# Edits to a nanobody modelled against a Micrococcales alpha/beta hydrolase

The target, an alpha/beta hydrolase from Micrococcales or possibly one domain of it: MLPTASSEAPMHVVVVPGINGSDADHWQSHWERSSTDWKRIAPASWDQPEVDDWVAALDAAVGDTKPVLVTHSLGCLVAAQWSLANAGRVAGLFLVAVPDPFGPNYPESGPRFGDDLYGRIPIPTVLATSRNDPYCTPERSREFADTWGASQIDIGPRGHINSASGLADWQEGRNLLTAFAAGLSVQG

The starting nanobody, numbered sequentially along its chain: QVQLVETGGGLVQAGGSLRLSCVASGGISSIAALGWFRQAPGKERDFVAGIYLQYGSIYYQDSVKGRFTISRDNAKNTVYLQMNSLKPEDTAVYYCKATMPIPGGPFGGYIVWGRGTLVTVSS

Binding was never measured, and every structure and outcome below came from computational prediction.

(1) The first design placed valine instead of the binder's Thr99, a CDR3 residue that packed against target Phe102 and hydrogen-bonded to its backbone. Predicted affinity was lower than for the reference, meaning the best design so far, here the starting nanobody. No reliable pose emerged. Valine resembles threonine in shape but lacks its hydroxyl, so this version of the binder may have depended on that hydrogen bond.

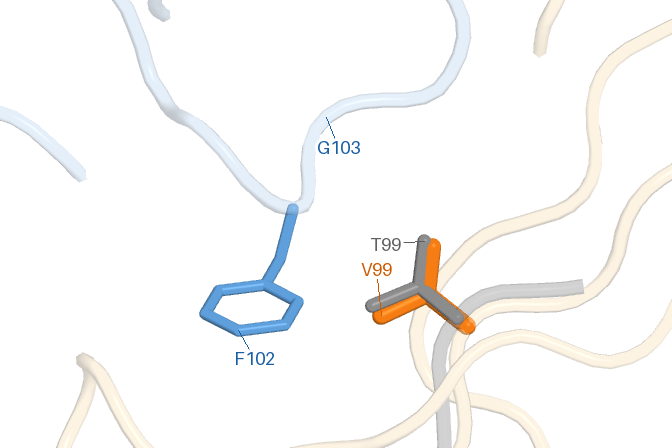
Valine in place of binder Thr99 near target Phe102 and Gly103, with the old side chain gray, the new one orange and target residues blue. Each close-up shows one of several predicted models, with close polar atoms joined by dashes; some don't hold up in repeat predictions, and the text doesn't count them.

(2) The binder was altered by alanine in place of Gly109, which in CDR3 only grazed target Phe102. Its predicted grip was thereby tightened, and this design became the reference. Ala109 packed against Phe102, as did the binder's Ala32 and Pro101, although binder Tyr55 lost a hydrogen bond to target Glu143. The added methyl group probably helped to complete a nonpolar seat for the aromatic ring.

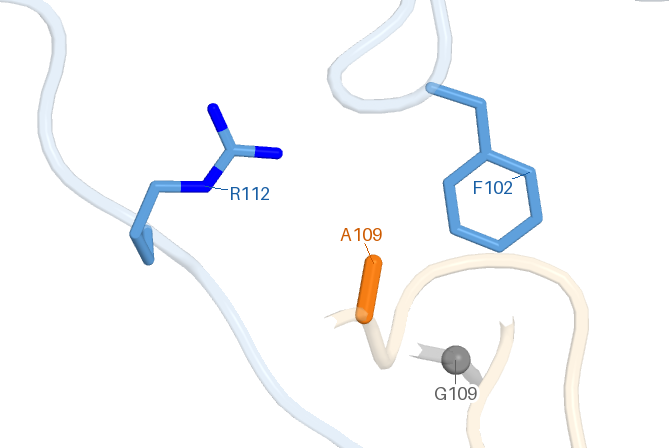
Alanine in place of binder Gly109, with target Phe102 and Arg112.

(3) Alanine in place of the binder's Leu34 was paired with isoleucine in place of its Phe107. Leu34, in CDR1, brushed target Pro104, while Phe107, in CDR3, lay against the target's Leu117, Tyr118, Phe144, Thr147 and Trp148. Together the edits were a large setback for predicted binding, and the complex could not be modelled with confidence. Isoleucine may have filled that largely helical, hydrophobic patch poorly, but shortening Leu34 could also have unsettled the nanobody.

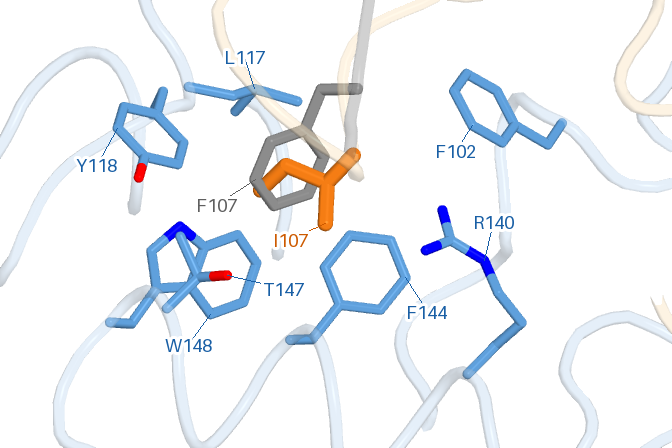
Isoleucine in place of binder Phe107, with target residues including Leu117, Tyr118, Phe144 and Trp148.

(4) This design carried arginine in place of the binder's Ala109, which rested on target Phe102. Its predicted affinity was far lower than that of the reference, and its placement was uncertain. A long, charged side chain probably could not be accommodated where a methyl group had fitted, and repulsion from target Arg112 may have added to the cost.

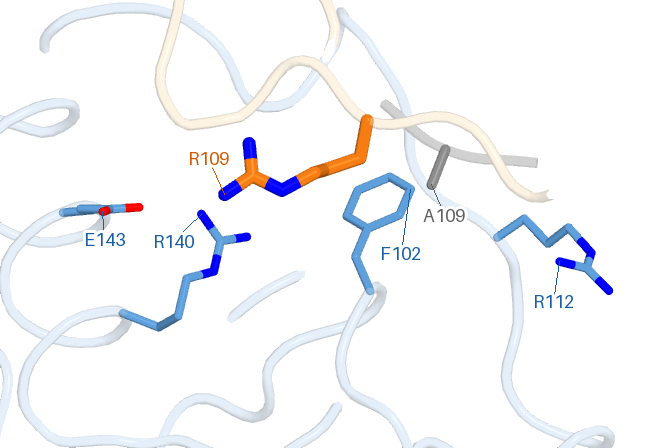
Arginine in place of binder Ala109, with target Phe102, Arg112, Arg140 and Glu143.

(5) The binder received glycine in place of Ala33, a CDR1 residue packed on target Pro104, and methionine in place of Phe107, which occupied the patch around target Phe144 and Trp148. Its modelled grip was greatly loosened, and no dependable pose remained. Glycine removed a methyl group and methionine exchanged a rigid ring for a flexible chain, so either could have cost packing.

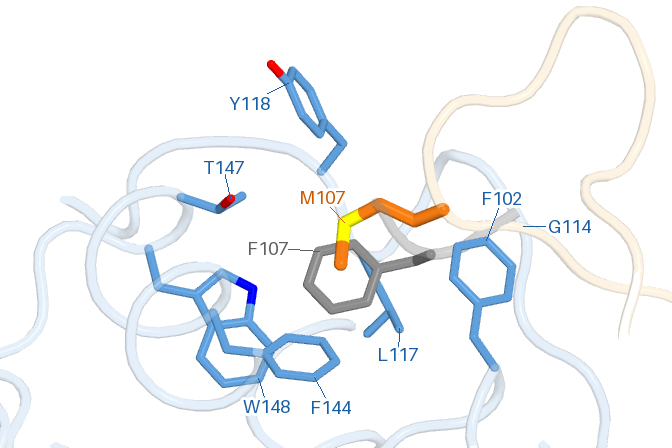
Methionine in place of binder Phe107, with target residues including Leu117, Tyr118, Phe144 and Trp148.

(6) Serine was tried alone in place of the binder's Ala33, again at the contact with target Pro104. The edit was a large improvement for predicted binding and was carried into a new reference. Ser33 kept the packing on Pro104 and added a hydrogen bond to the backbone of target Phe102. Its hydroxyl apparently secured this target loop while demanding little extra room.

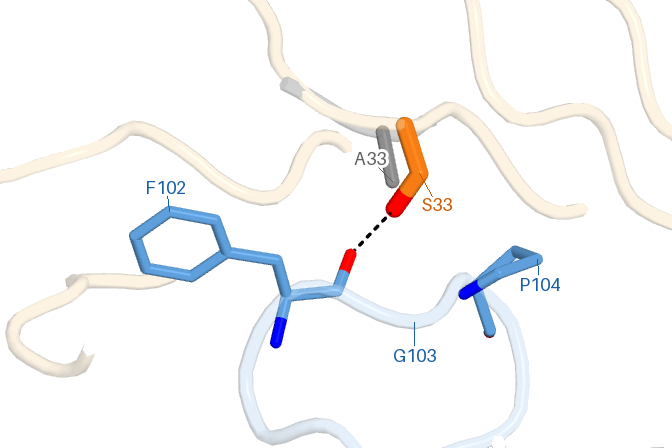
Serine in place of binder Ala33, with target Phe102, Gly103 and Pro104.

(7) The next design had alanine in place of the binder's Gly108, a CDR3 residue in faint contact with target Phe102, Phe113 and Gly114. Predicted affinity was similar to that of the reference, which was retained. Ala108 touched the same residues just as lightly, suggesting that a methyl group had room here but little to pack against.

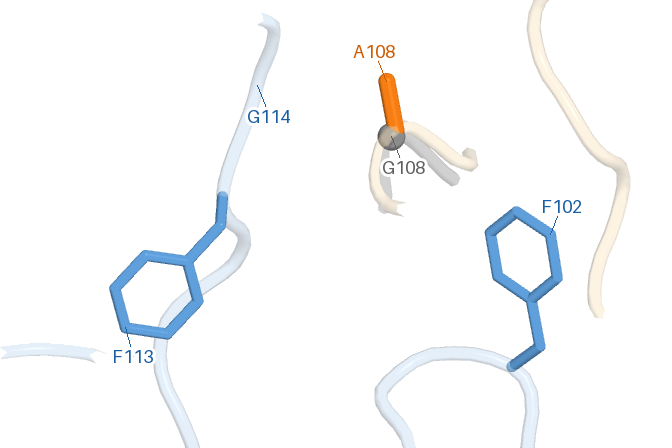
Alanine in place of binder Gly108, with target Phe102, Phe113 and Gly114.

(8) The binder was altered by histidine in place of Tyr52, a CDR2 residue that hydrogen-bonded to target Asp100 and packed against it, Gly103, Pro104 and Thr137. Its predicted grip was loosened. His52 merely skimmed the target's Asp100, Phe102 and Pro104, while binder Phe107 gained contact with target Leu77 and lost it with Thr147. The shorter side chain probably lacked the reach to reproduce tyrosine's bond and packing.

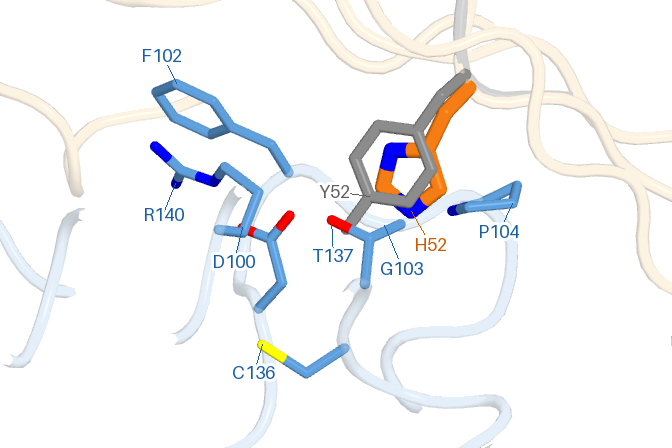
Histidine in place of binder Tyr52, with target residues including Asp100, Gly103, Pro104 and Thr137.

(9) Tyrosine was introduced in place of the binder's Lys97, which reached from the base of CDR3 to hydrogen-bond with the backbone of target Pro104. This was a large setback for predicted binding, leaving no trustworthy pose. A stiff, bulky ring may have crowded the target loop where the slender lysine had fitted.

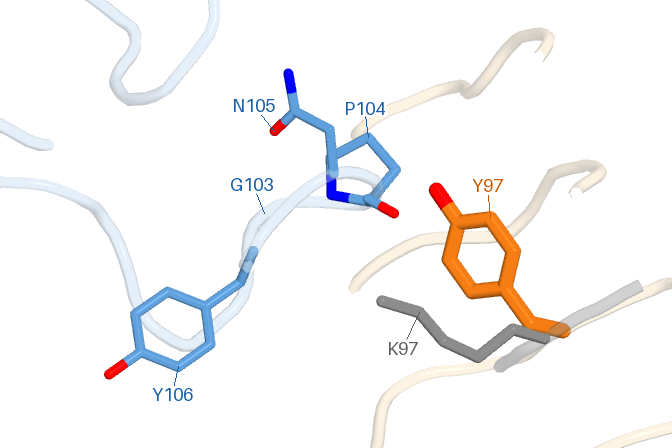
Tyrosine in place of binder Lys97, laid onto the earlier design's pose, with target Gly103, Pro104, Asn105 and Tyr106.

(10) This design combined methionine in place of the binder's Tyr52, the partner of target Asp100, with tyrosine in place of its Phe107, set against target Leu117, Phe144 and Trp148. Predicted affinity was far lower than for the reference, and the binder could not be placed reliably. Methionine could not supply the hydroxyl that had bonded to Asp100, while the new tyrosine brought one to a mostly nonpolar patch. Either could have been responsible.

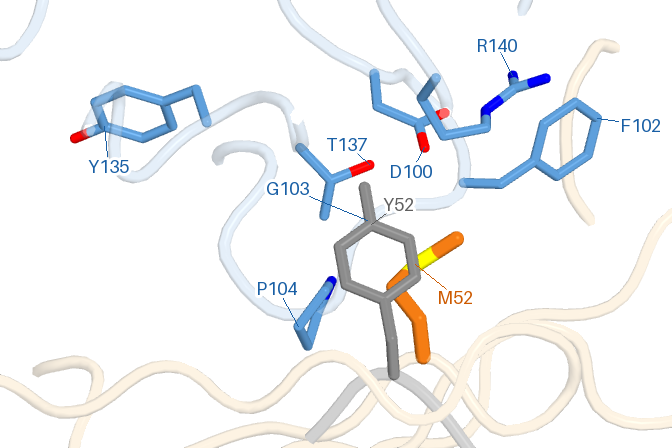
Methionine in place of binder Tyr52, with target residues including Asp100, Pro104 and Thr137.

(11) The binder was given methionine in place of Ser57 in CDR2 and phenylalanine in place of Gly104 in CDR3, positions that lightly touched target Thr137 and Asp115, respectively. Its predicted grip was greatly loosened. Met57 packed on Thr137 and Phe104 still only grazed Asp115, so the contacts did not explain the loss. The CDR3 loop may have needed glycine's backbone freedom, but the edits were not separated.

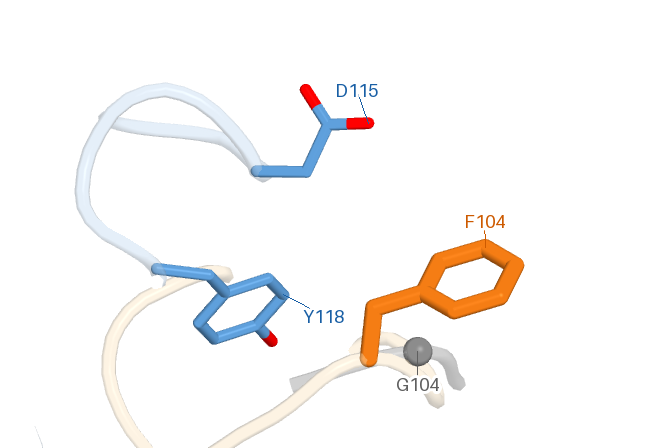
Phenylalanine in place of binder Gly104, with target Asp115 and Tyr118.

(12) Valine in place of the binder's Thr99 returned, now with aspartate in place of Ile111 in CDR3. By this stage Thr99 packed on target Phe102 without a hydrogen bond, and Ile111 lay against target Arg112. The pair was an improvement for predicted binding, and both edits entered the reference. Val99 kept the packing and Asp111 formed a salt bridge with Arg112, although binder Lys97 lost its bond to the backbone of target Pro104. The charge pairing was a plausible source of the gain, but was never tested alone. Valine may have been acceptable now, unlike in the first design, because binder Ser33 bonded to the Phe102 backbone instead.

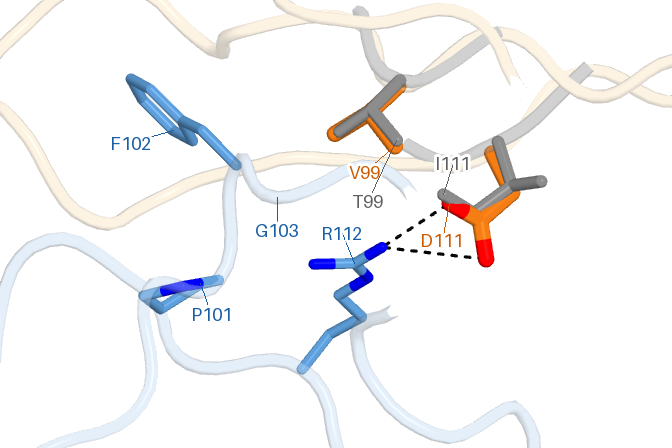
Valine in place of binder Thr99 and aspartate in place of binder Ile111, with target Pro101, Phe102, Gly103 and Arg112.

(13) This design had arginine in place of the binder's Pro101 and serine in place of its Pro106, both in CDR3. Pro101 packed on target Phe102, while Pro106 packed on target Tyr118 and Glu143 and bonded through its backbone to Arg140. Predicted affinity was lower than for the reference. Arg101 still met Phe102, and Ser106 kept the backbone bond but lost the packing. Binder Tyr52 left target Thr137, gaining contact with Phe102 and Arg140 and a hydrogen bond to the latter. The lost packing, or a floppier loop without these prolines, may have outweighed those gains.

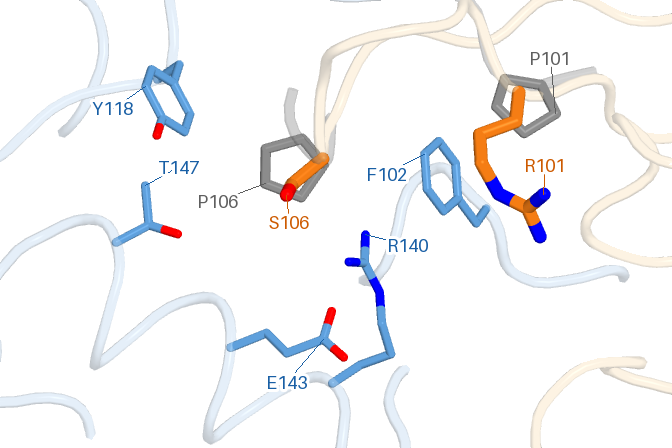
Serine in place of binder Pro106 and arginine in place of binder Pro101, with target residues including Phe102, Tyr118, Arg140 and Glu143.

(14) The binder was altered by aspartate in place of Gly50, a CDR2 residue just within reach of target Pro104. Its modelled grip was greatly loosened, with no convincing pose. The edit probably forced both bulk and an unpaired charge into the close space beside the proline ring.

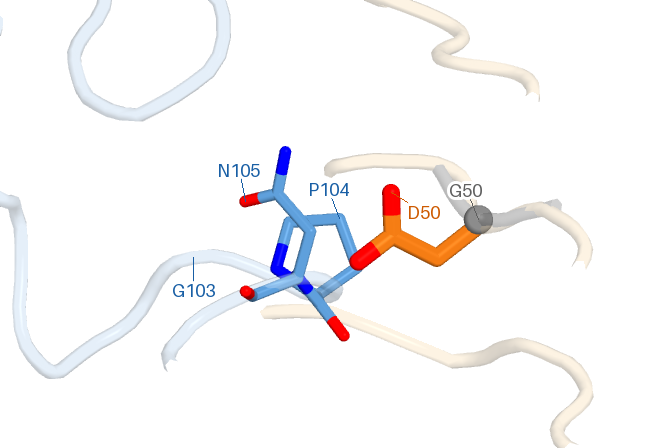
Aspartate in place of binder Gly50, laid onto the earlier design's pose, with target Gly103, Pro104 and Asn105.

(15) Glutamate was introduced in place of the binder's Val99, which packed against target Phe102. This was a large setback for predicted binding, and the position of the binder became uncertain. Threonine and valine, both compact and neutral, had each served here, so the longer, charged side chain probably suited the aromatic neighbour poorly.

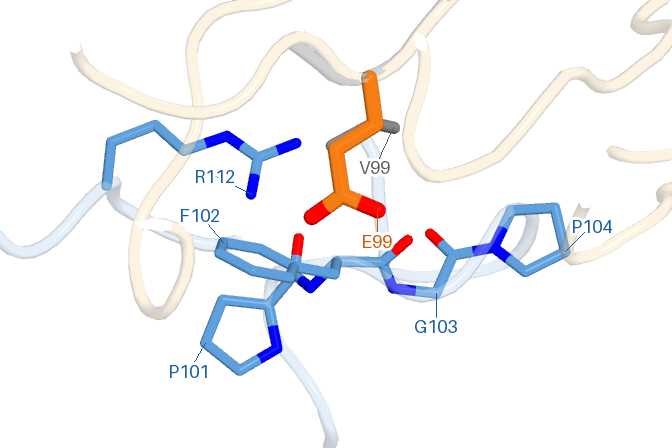
Glutamate in place of binder Val99, laid onto the earlier design's pose, with target residues including Phe102, Pro104 and Arg112.

(16) The next design carried threonine in place of the binder's Tyr59, a CDR2 residue resting on target Pro134. Predicted affinity was similar to that of the reference, and the edit was not kept. Thr59 made only glancing contact with target Asn105 and Pro134, which suggested that the ring's packing had contributed little.

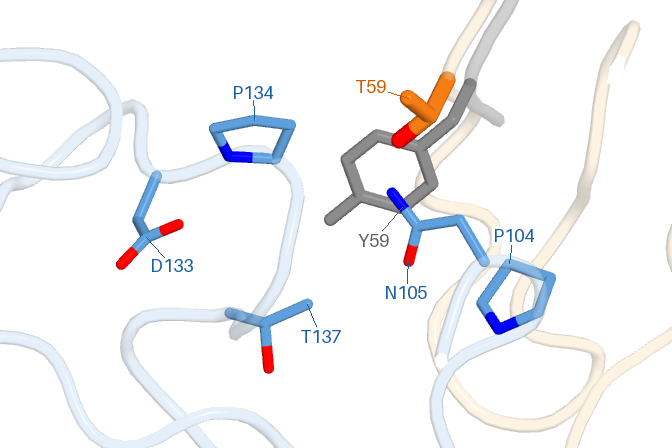
Threonine in place of binder Tyr59, with target residues including Asn105 and Pro134.

(17) The binder received phenylalanine in place of its Pro101, which sat against target Phe102. Its predicted grip was loosened. Phe101 kept that contact, and the binder's Tyr52 and Tyr59 gained packing on target Phe102 and Pro104, respectively, so the contacts offered no explanation. As with arginine at this position, the loss of proline's backbone constraint may have mattered.

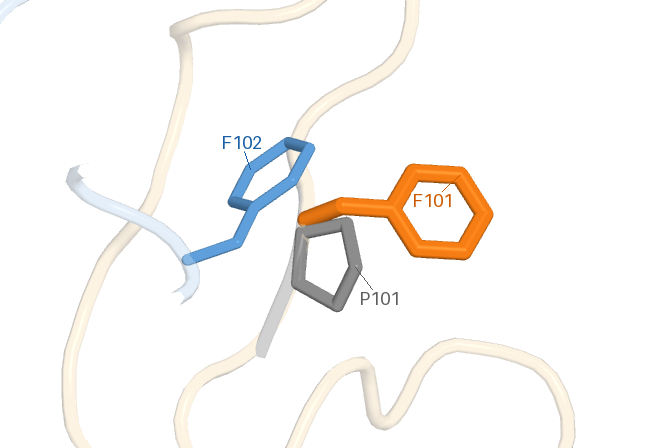
Phenylalanine in place of binder Pro101, with target Phe102.

(18) Histidine in place of the binder's Tyr55, which packed from CDR2 on target Glu139 and Arg140, was combined with valine in place of its Ala109, next to target Phe102. The pair was a large setback for predicted binding. His55 lay on target Thr137 instead, Val109 pressed on the target's Pro101, Phe102 and Arg112, and binder Phe107 lost contact with target Thr147. Valine may have been too large despite its added contacts, though the lost tyrosine packing could equally have been the cause.

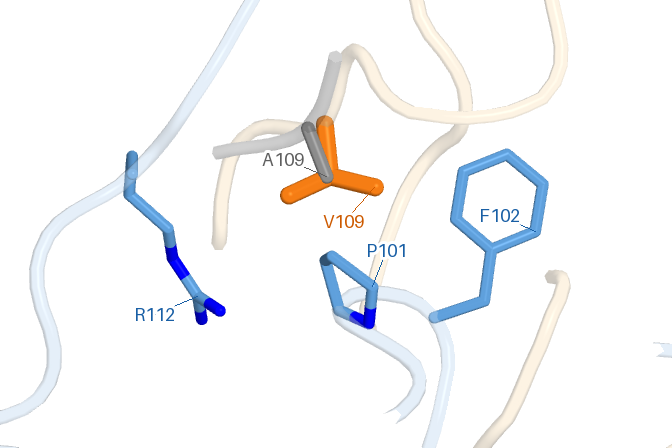
Valine in place of binder Ala109, with target Pro101, Phe102 and Arg112.

The best design overall was the twelfth, with serine in place of Ala33, valine in place of Thr99, alanine in place of Gly109 and aspartate in place of Ile111. Its interface was modelled with confidence, and its predicted binding was far better than that of the starting nanobody.

Final sequence: QVQLVETGGGLVQAGGSLRLSCVASGGISSIASLGWFRQAPGKERDFVAGIYLQYGSIYYQDSVKGRFTISRDNAKNTVYLQMNSLKPEDTAVYYCKAVMPIPGGPFGAYDVWGRGTLVTVSS

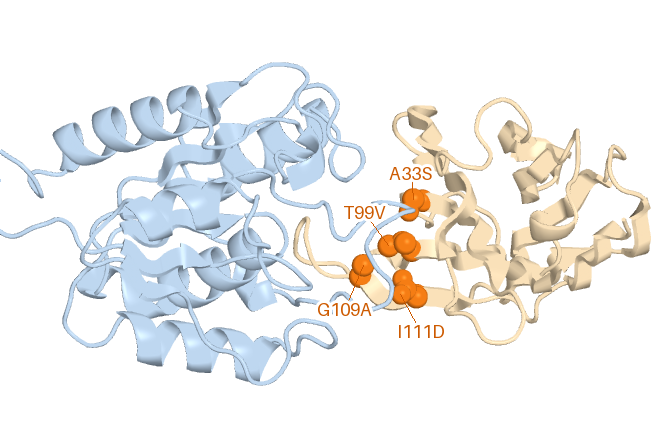
The whole final complex, with the target pale blue, the binder pale orange and the side chains that differ from the start as orange spheres.

The predictions favored a binder fitted closely around the target loop from Asp100 to Pro104. Target Phe102 was best enclosed by compact side chains, namely the binder's Ala32, Val99, Pro101 and Ala109, with serine at binder position 33 bonding to its backbone. Tyrosine at binder position 52 offered the reach and hydroxyl to engage target Asp100. On the patch around target Leu117, Tyr118, Phe144 and Trp148, the favored designs kept binder Phe107, with Pro106 and Tyr55 on the nearby helix, although these three were replaced only alongside other edits. Complementary charges completed the interface, pairing binder Asp111 with target Arg112 and framework Arg45 with target Glu108, while binder Lys97 remained a like charge near Arg112.

The predictions disfavored long, charged side chains at binder positions 99 and 109, added bulk beside target Pro104 at positions 50 and 97, a shorter ring at 52 and replacement of the proline at 101. Binder positions 59 and 108 appeared tolerant of the edits tried. Above all, the models favored small additions that supplied packing or a polar partner without crowding the target loop.